User: The target is a bacterial transcriptional regulator of the HxlR family.

Target sequence: MPTKEVCCPVEVTLKIIGGRWKVLIIHHLLNGTMRFNELQRSLTGITHRTLSRQLREMEMHQLIVRNNFNEIPPRVEYSLSPLGHSLKTILLSMDEWGRKYSAVAK

Starting antibody Fv, numbered sequentially along each chain: VH: QVQLVQSGAEVKKPGSSVKVSCKASGGTFSKLVIHWVRQAPGQGLEYLGYINVVVDLTNYNEKFKGRVTITADKSTSTAYMELSSLRSEDTAVYYCARSLYPSIDSYLDYWGQGTMVTVSS VL: DVVMTQSPLSLPVTLGQPASISCRSSQSPTYNEGNAWFYWFQQRPGQSPRRLIYKASERASGVPDRFSGSGSGTDFTLKISRVEAEDVGVYYCMQIGVFTLTFGQGTKLEIK

The predicted pose of the binder on its target:
């Protein structure tokens, strides 16, 4: 127990949402369900392969759900899970901090 | 084809610990979240917590205040729930149940048969 | 923190008649215009719980069409159009929370 404990709980958060893209994906999905191509267009510079990997990792951590409607043509959508929605307060705080820092630096 | 098989009934003394196993079959253990729910005699369902086997992360109902530990062994496709510092009010049937990440459609779709744990002096 | 309140807690029903069970949640299980993270379970005597309804209104595989779920906001209802002897048991509503799952108290359905 003591030898494998996480020292700083923020490391758990970083493991789950760390990197450039996951926070941005959550930010967009807070406004509602989106299809893959809609997400890709909203994330300037992301490749299809990178977005696919990010979404799969986020599914594994229970942050998002993938809804396949089995329509013709197929409709696949992504939305936040209850766990993913709970990150809203964290993201809003990050956004506020970033806006304030940007204003000072300019 | 999906089946969750739990370990057998246990009788325990107050202050001891119990570890209940839940073996999953059907070839999907690495994609599962395993949930633990208990039911005291004549009472309703009470949630204990889960393990996301995919990423080896757990979360627990705060009510159990560090008394519960949930683990998984991918090599045997088995999840475990350990409850420590047992009290008489911990007497209950303990169930495991699954969800397939990350589907809203799959939450608690299959349940184990239950494990009776009796805590008596 | 979420509280799920079922009504009634005991429900005697005449065989072949309809039954209705209500569940009120202290917090909505729906985020934006998305799906409800709300479920109904049946527990027959001596058995493990069995999932009946997911997304508030969708029947799980193998569940007879006499069972239906409805509701929105914080108020949800499970209906059985014609109660059969095999429907005896306890019915639970459940909501997915952030870090936990919350069950209602249960409604015991009996044939009078």
């Amino acid at each position: 127990m003591p030898t494998k404990e996480v020292c700083c709980p923020v490391e758990v958060t970083l493991k789950i949402i760390g990197g450039r893209w996951k926070v941005l994906i959550i930010h967009h999905l807070l406004n509602g369900t989106m299809r893959f191509n809609e997400l890709q267009r909203s994330l300037t510079g992301i490749t299809h392969r990178t977005l696919s990997r990010q979404l799969r990792e986020m599914e594994m951590h229970q942050l998002i759900v993938r809804n396949n409607f089995n329509e013709i043509p197929p409709r696949v959508e992504y939305s936040l899970s209850p766990l993913g929605h709970s990150l809203k307060t964290i993201l809003l705080s990050m956004d506020e901090w970033g806006r304030k820092y940007s204003a000072v630096a300019k | 084809q999906v089946q969750l098989v739990q370990s057998g009934a246990e009788v325990k003394k107050p202050g001891s610990s119990v570890k209940v196993s839940c073996k999953a079959s059907g070839g999907t253990f690495s994609k599962l979240v395993i949930h633990w729910v208990r039911q005291a005699p004549g009472q309703g369902l009470e949630y204990l917590g889960y393990i996301n086997v995919v990423v080896d992360l757990t979360n627990y109902n705060e009510k159990f205040k560090g008394r519960v530990t949930i683990t998984a062994d991918k090599s045997t496709s088995t999840a475990y729930m350990e409850l420590s510092s047992l009290r008489s009010e911990d007497t209950a049937v303990y169930y495991c149940a699954r969800s397939l990440y990350p589907s809203i459609d799959s939450y608690l779709d299959y349940w184990g048969q239950g494990t009776m744990v009796t805590v008596s002096s | 923190d979420v509280v799920m309140t079922q009504s009634p807690l005991s429900l005697p029903v005449t065989l072949g008649q309809p039954a209705s069970i209500s569940c009120r949640s202290s917090q909505s299980p729906t985020y934006n215009e998305g799906n409800a993270w709300f479920y109904w379970f049946q527990q027959r005597p001596g058995q493990s719980p069995r999932r009946l309804i997911y997304k508030a209104s969708e029947r799980a595989s193998g569940v007879p069409d006499r069972f239906s779920g409805s509701g929105s906001g914080t108020d949800f209802t499970l209906k059985i159009s014609r109660v059969e002897a095999e429907d005896v048991g306890v019915y639970y509503c459940m909501q997915i929370g952030v870090f936990t799952l919350t069950f209602g108290q249960g409604t015991k359905l009996e044939i009078k």

Reply: All structures and binding outcomes here are computed predictions rather than measurements.

User: What happens on swapping VL valine 98 to aspartate?

Reply: Predicted affinity increases. In CDR-L3, Val98 rests against Leu83 and Ser86 on a target helix, while Asp98 keeps only the Ser86 contact. A polar side chain may suit the surroundings of the serine hydroxyl better, although no new hydrogen bond appears. This mutant becomes the parent sequence.

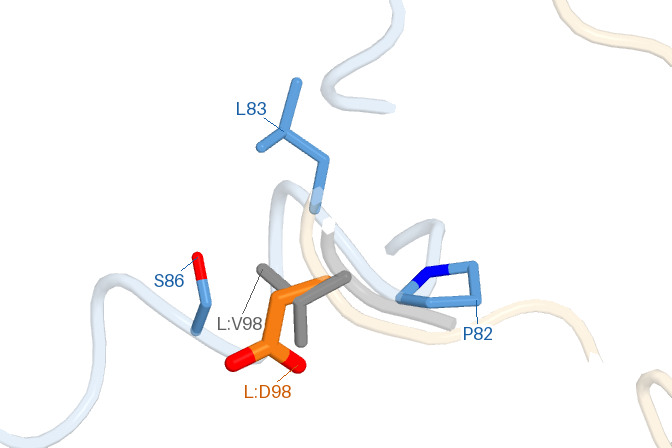
VL valine 98 to aspartate, with the old side chain gray, the new one orange, and target Pro82, Leu83 and Ser86 blue. Throughout, dashed lines are the polar contacts of just the one model drawn; the text counts only contacts that most of the models share.

User: What about VH asparagine 52 to leucine with VL glutamate 33 to histidine?

Reply: Predicted binding is sharply reduced. VH Asn52, in CDR-H2, hydrogen bonds to the backbone of target Met60. VL Glu33, in CDR-L1, hydrogen bonds to target His85 and touches Gly32 and Ser79. The mutant cannot be placed reliably on the target. Leucine's side chain cannot hydrogen bond and histidine removes a negative charge, so either swap could be responsible. Neither is kept.

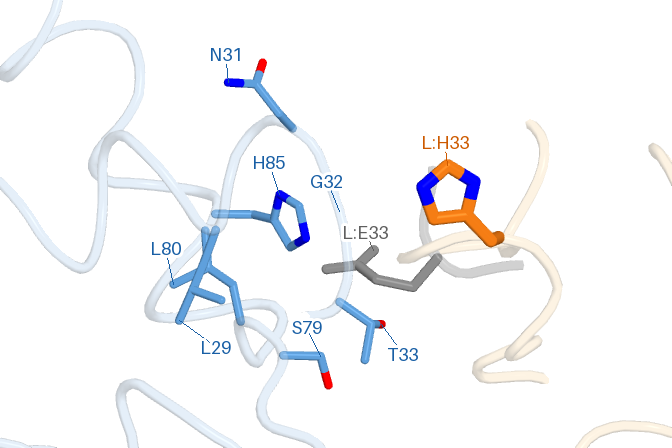
VL glutamate 33 to histidine, near target Gly32, Ser79 and His85.

User: How does VH valine 55 to glutamate fare?

Reply: It underperforms badly in silico and is dropped. Val55, in CDR-H2, sits against Met60 and His61 on a target helix, and with glutamate no dependable complex emerges. The likely problem is the cost of pulling a charge out of water to cover a largely nonpolar patch.

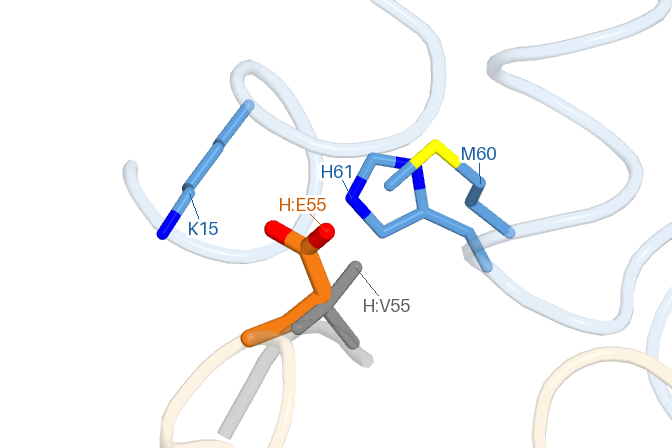
VH valine 55 to glutamate, with target Lys15, Met60 and His61.

User: And VH valine 55 to leucine, together with VL tyrosine 31 to glutamate?

Reply: Predicted affinity decreases steeply, so the parent sequence stays. There, VH Val55 meets target Met60 and His61, while VL Tyr31 in CDR-L1 lies against target Pro82 and His85. The mutant's binding geometry is uncertain. Leucine stays hydrophobic but changes shape, and glutamate replaces an aromatic ring with a charge; this pair cannot separate their effects.

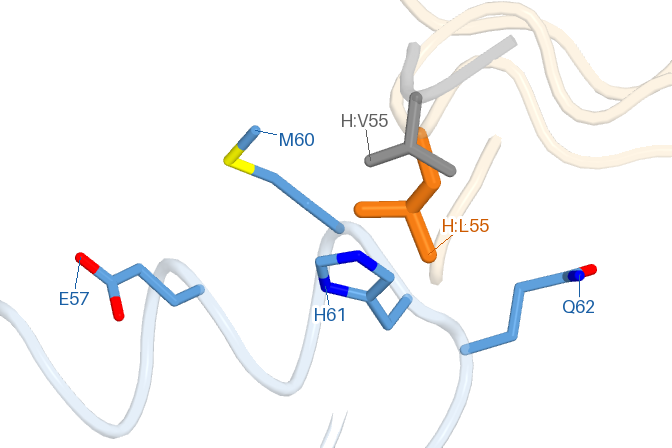
VH valine 55 to leucine, laid onto the parent sequence's pose beside target Met60, His61 and Gln62.

User: What does VL tyrosine 31 to threonine do on its own?

Reply: Predicted binding is greatly reduced, and the swap is discarded. Thr31 still touches target His85 but no longer reaches Pro82, and VL Ile96 loses its contact with that proline too. A new hydrogen bond from VL Asn35 to target Ser79 does not compensate. Aromatic rings stack well against proline, and threonine probably offers too little surface to substitute.

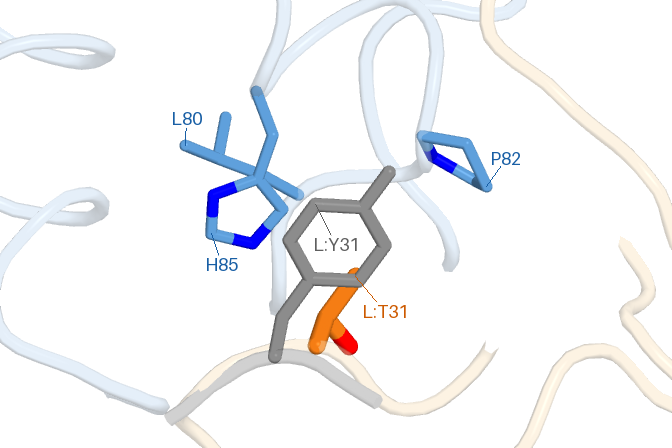
VL tyrosine 31 to threonine, with target Leu80, Pro82 and His85.

User: Suppose the swaps are VH asparagine 52 to histidine and VH tyrosine 101 to glutamine?

Reply: This mutant underperforms by a wide margin in silico and is set aside. In the parent sequence, Asn52 bonds to the target's Met60 backbone, and Tyr101 in CDR-H3 leans on target Glu59 and Met60. The mutant has no trustworthy pose. A bulkier histidine might disrupt the backbone bond, but the glutamine could also contribute.

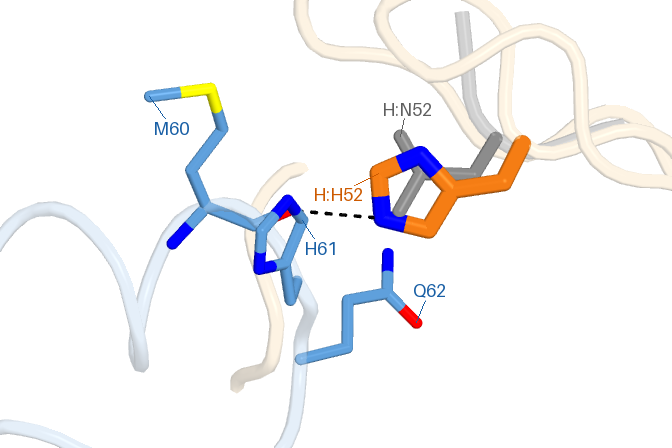
VH asparagine 52 to histidine, with target Met60, His61 and Gln62.

User: How about VL tryptophan 37 to valine plus VL isoleucine 96 to lysine?

Reply: There is a large decrease in predicted affinity, and neither swap carries forward. Trp37 in CDR-L1 spans target Val65, Ser81 and Pro82, and Ile96 in CDR-L3 touches the same proline. The new contacts cannot be assigned with confidence. Shrinking one side chain and charging the other plausibly dismantles the nonpolar cover around target Pro82, though their shares are unknown.

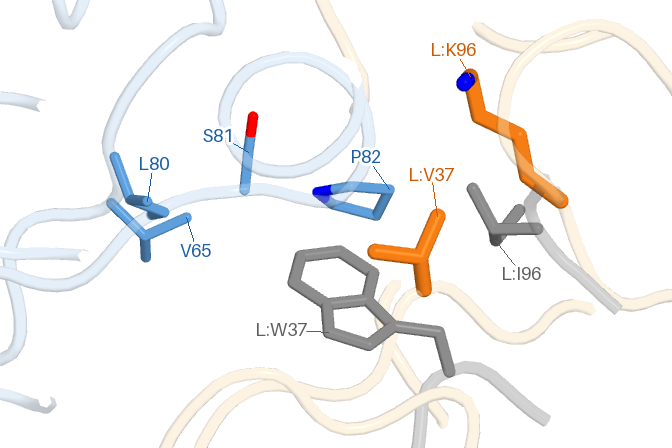
VL tryptophan 37 to valine and isoleucine 96 to lysine, around target Val65, Ser81 and Pro82.

User: What is the result of VL tyrosine 31 to glutamine?

Reply: Predicted binding is strongly reduced, so tyrosine stays. Its contacts with target Pro82 and His85 give way to a poorly defined complex. Glutamine is longer than threonine, yet both fall far short, suggesting that this position depends on the broad, flat ring.

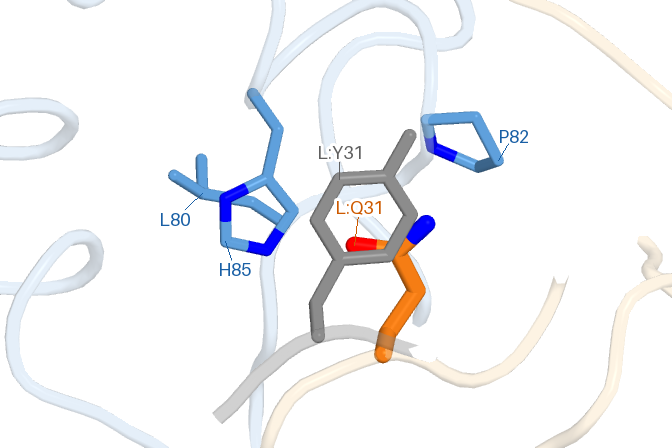
VL tyrosine 31 to glutamine, with target Leu80, Pro82 and His85.

User: And VH tyrosine 101 to proline with VL aspartate 98 to glutamate?

Reply: The pair outperforms the parent sequence in silico and replaces it. VH Pro101 touches target Gln62, where tyrosine meets Glu59 and Met60. VL Glu98 keeps target Ser86 and adds Pro82, while neighbouring VL Phe99 also gains Ser86. Glutamate's extra methylene may extend its reach and proline may stiffen CDR-H3, but neither can be credited alone.

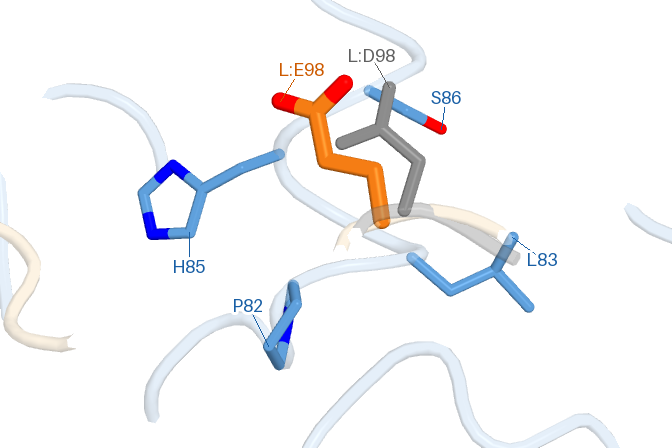
VL aspartate 98 to glutamate, with target Pro82, Leu83, His85 and Ser86.

User: What follows from VH proline 102 to glycine?

Reply: Predicted binding is improved, making this the parent sequence. Pro102 in CDR-H3 rests on target Glu59 and Val65, whereas Gly102 forms a backbone-to-backbone hydrogen bond with Glu59. Glycine has the amide hydrogen that proline lacks, and its flexibility may let the loop settle against the helix. In addition, VH Asn52 gains a hydrogen bond to target Gln62, and VH Pro101 now touches target Met60.

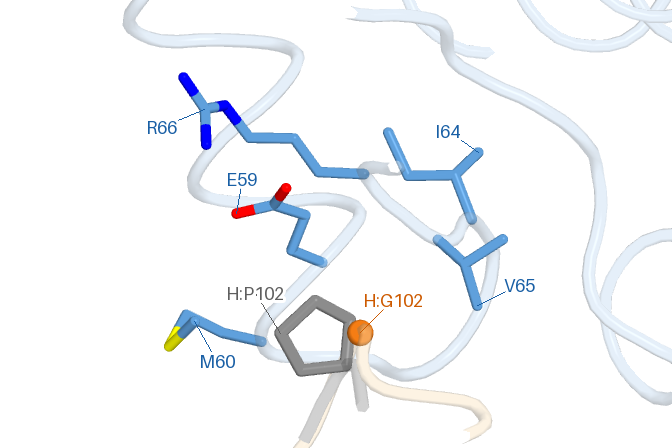
VH proline 102 to glycine, near target Glu59, Met60 and Val65.

User: What about VH aspartate 56 to methionine?

Reply: Predicted binding is essentially unchanged, and the parent sequence stands. Asp56 in CDR-H2 only grazes Met1 and Pro2 at the target's N-terminus, and methionine finds no lasting partner. The added hydrophobic surface apparently has nothing to bury itself against.

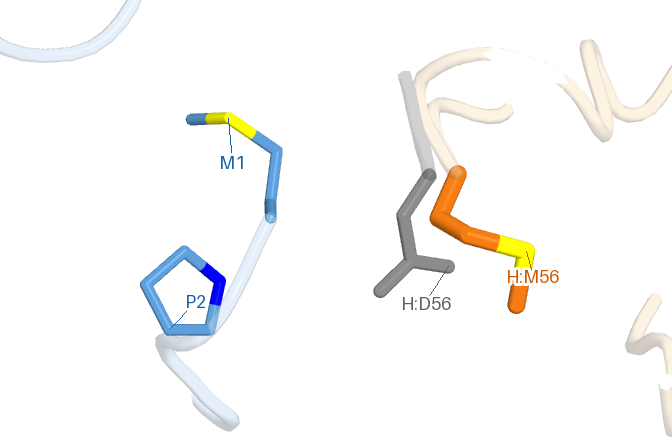
VH aspartate 56 to methionine, with target Met1 and Pro2.

User: How does VL asparagine 32 to arginine compare?

Reply: It performs about equally in silico and is not adopted. Asn32 in CDR-L1 bonds to the backbone of target Leu30 and touches Gly32; arginine lies against target Asn31 instead. VL Glu33 gains contact with target Ser79 and a hydrogen bond to His85. Meanwhile, VH Asn52 loses its bond to target Gln62 and VL Ile96 leaves target Pro82, so the changes may cancel.

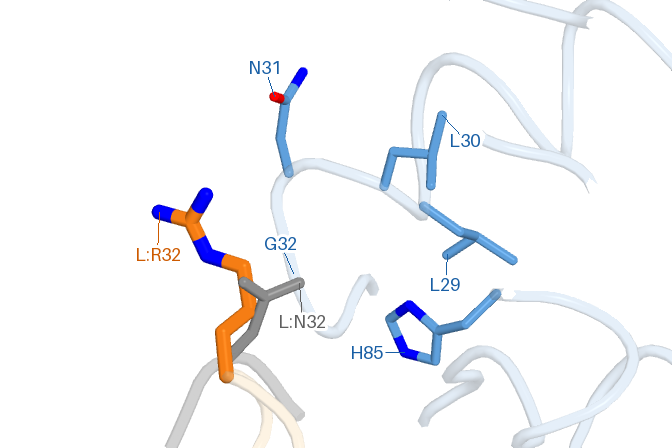
VL asparagine 32 to arginine, near target Leu30, Asn31 and Gly32.

User: And VH valine 33 to isoleucine?

Reply: Predicted affinity holds about level, so valine remains. Val33 in CDR-H1 just brushes the target's loop residue Gln62. The larger isoleucine makes fuller contact, and VH Tyr50 gains a hydrogen bond to the same glutamine. The contacts do not explain why no benefit follows.

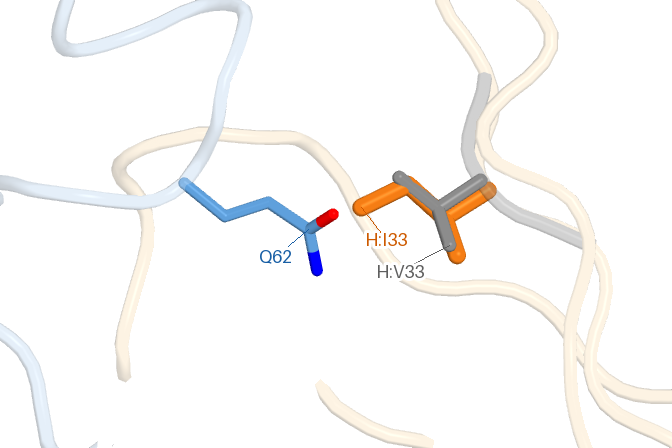
VH valine 33 to isoleucine, beside target Gln62.

User: What happens with VL asparagine 32 to lysine?

Reply: Predicted binding is about the same, and asparagine is retained. Like arginine, lysine trades target Leu30 and Gly32 for Asn31. VL Glu33 picks up target Gly32 and Ser79 and bonds to His85, while VH Asn52 loses its bond to target Gln62. Both long, positive side chains seem tolerated, perhaps because the adjacent glutamate compensates.

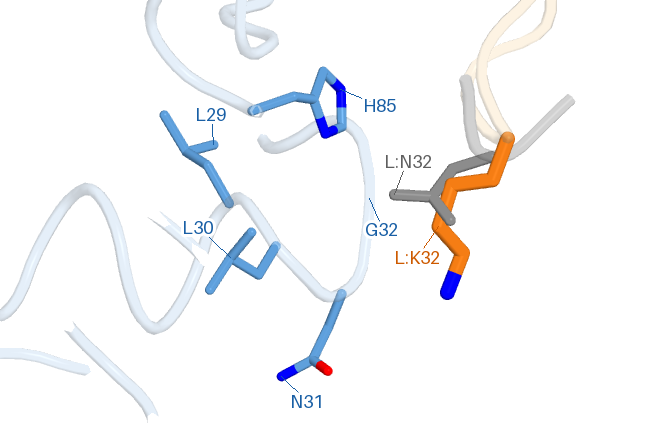
VL asparagine 32 to lysine, near target Leu30, Asn31 and Gly32.

User: How about VL asparagine 35 to aspartate?

Reply: The mutant roughly matches the parent sequence in silico and is not carried forward. Asn35 in CDR-L1 skims target Asn67, and aspartate is similarly marginal at target Ser79. VL Asn32 shifts its hydrogen bond from the backbone of target Leu30 to that of Leu80. The new charge probably sits too far toward the rim to matter.

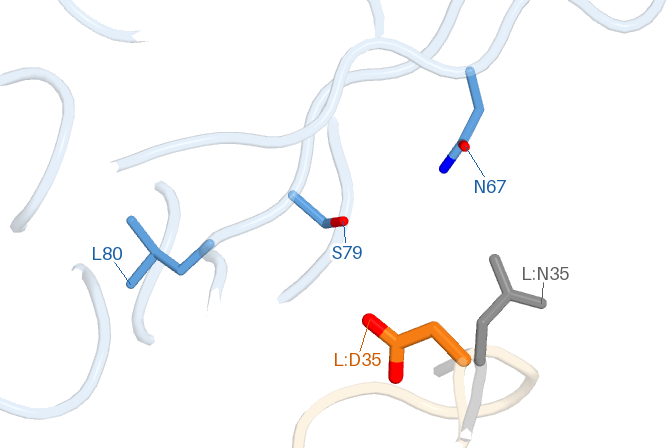
VL asparagine 35 to aspartate, with target Asn67, Ser79 and Leu80.

User: And VH asparagine 52 to threonine with VL glutamate 98 to valine?

Reply: Predicted affinity decreases, and both swaps are left out. VH Thr52 bonds to target Gln62 but misses the Met60 backbone. VL Val98 keeps target Ser86 and trades Pro82 for Leu83. Elsewhere, VH Val55 leaves target Met60, VH Gly102 loses its bond to target Glu59, and VL Ile96 leaves target Pro82. VH Ile104 now touches target Val65 and VH Tyr107 bonds to target Gln62, without making up the difference. Threonine may be too short to bridge both partners, but valine also trails aspartate at VL 98, so either swap may contribute.

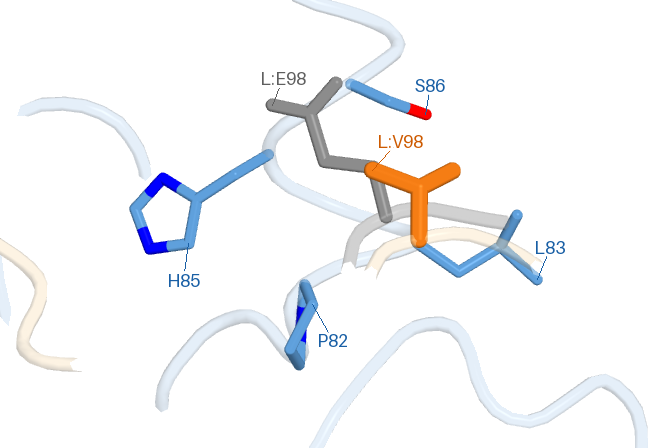
VL glutamate 98 to valine, with target Pro82, Leu83, His85 and Ser86.

User: Which design ranks highest, and what does this target want from a binder?

Reply: The best carries VH tyrosine 101 to proline, VH proline 102 to glycine and VL valine 98 to glutamate, and it far outperforms the starting design in silico.

Its sequence is: VH: QVQLVQSGAEVKKPGSSVKVSCKASGGTFSKLVIHWVRQAPGQGLEYLGYINVVVDLTNYNEKFKGRVTITADKSTSTAYMELSSLRSEDTAVYYCARSLPGSIDSYLDYWGQGTMVTVSS VL: DVVMTQSPLSLPVTLGQPASISCRSSQSPTYNEGNAWFYWFQQRPGQSPRRLIYKASERASGVPDRFSGSGSGTDFTLKISRVEAEDVGVYYCMQIGEFTLTFGQGTKLEIK

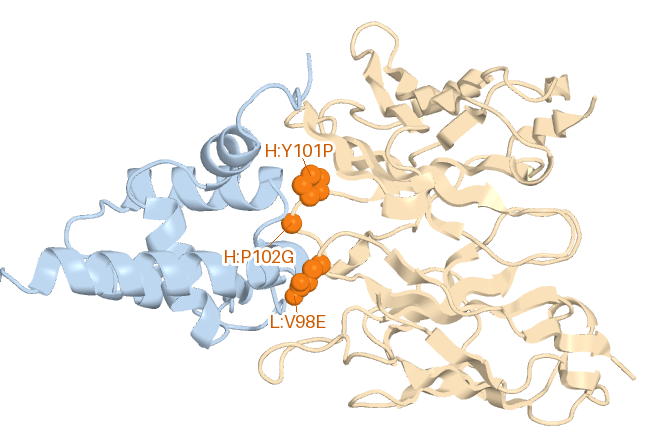
The whole final complex, with the target pale blue, the binder pale orange, and side chains that differ from the start as orange spheres.

The predictions favor a grip on two patches. Along target Glu59 to Gln62, they favor hydrogen bonds to the backbone, from asparagine at VH 52 and glycine at VH 102. Nonpolar VH Val54, Val55 and Pro101 cover target Met60, though only Val55 among them is tested alone.

Along target Pro82 to Ser86, they favor an aromatic ring at VL 31 and an acidic side chain over valine at VL 98. Hydrophobic VL Trp37, Ile96 and Phe99 complete this patch, with their individual contributions unresolved.

The predictions argue against glutamate at VH 55 and smaller polar residues at VL 31. From paired swaps only, they also discourage replacing VH Asn52, or VL Trp37 and Ile96. The swaps tried at VH 33, VH 56, VL 32 and VL 35 leave predicted binding about unchanged, even when they add contacts.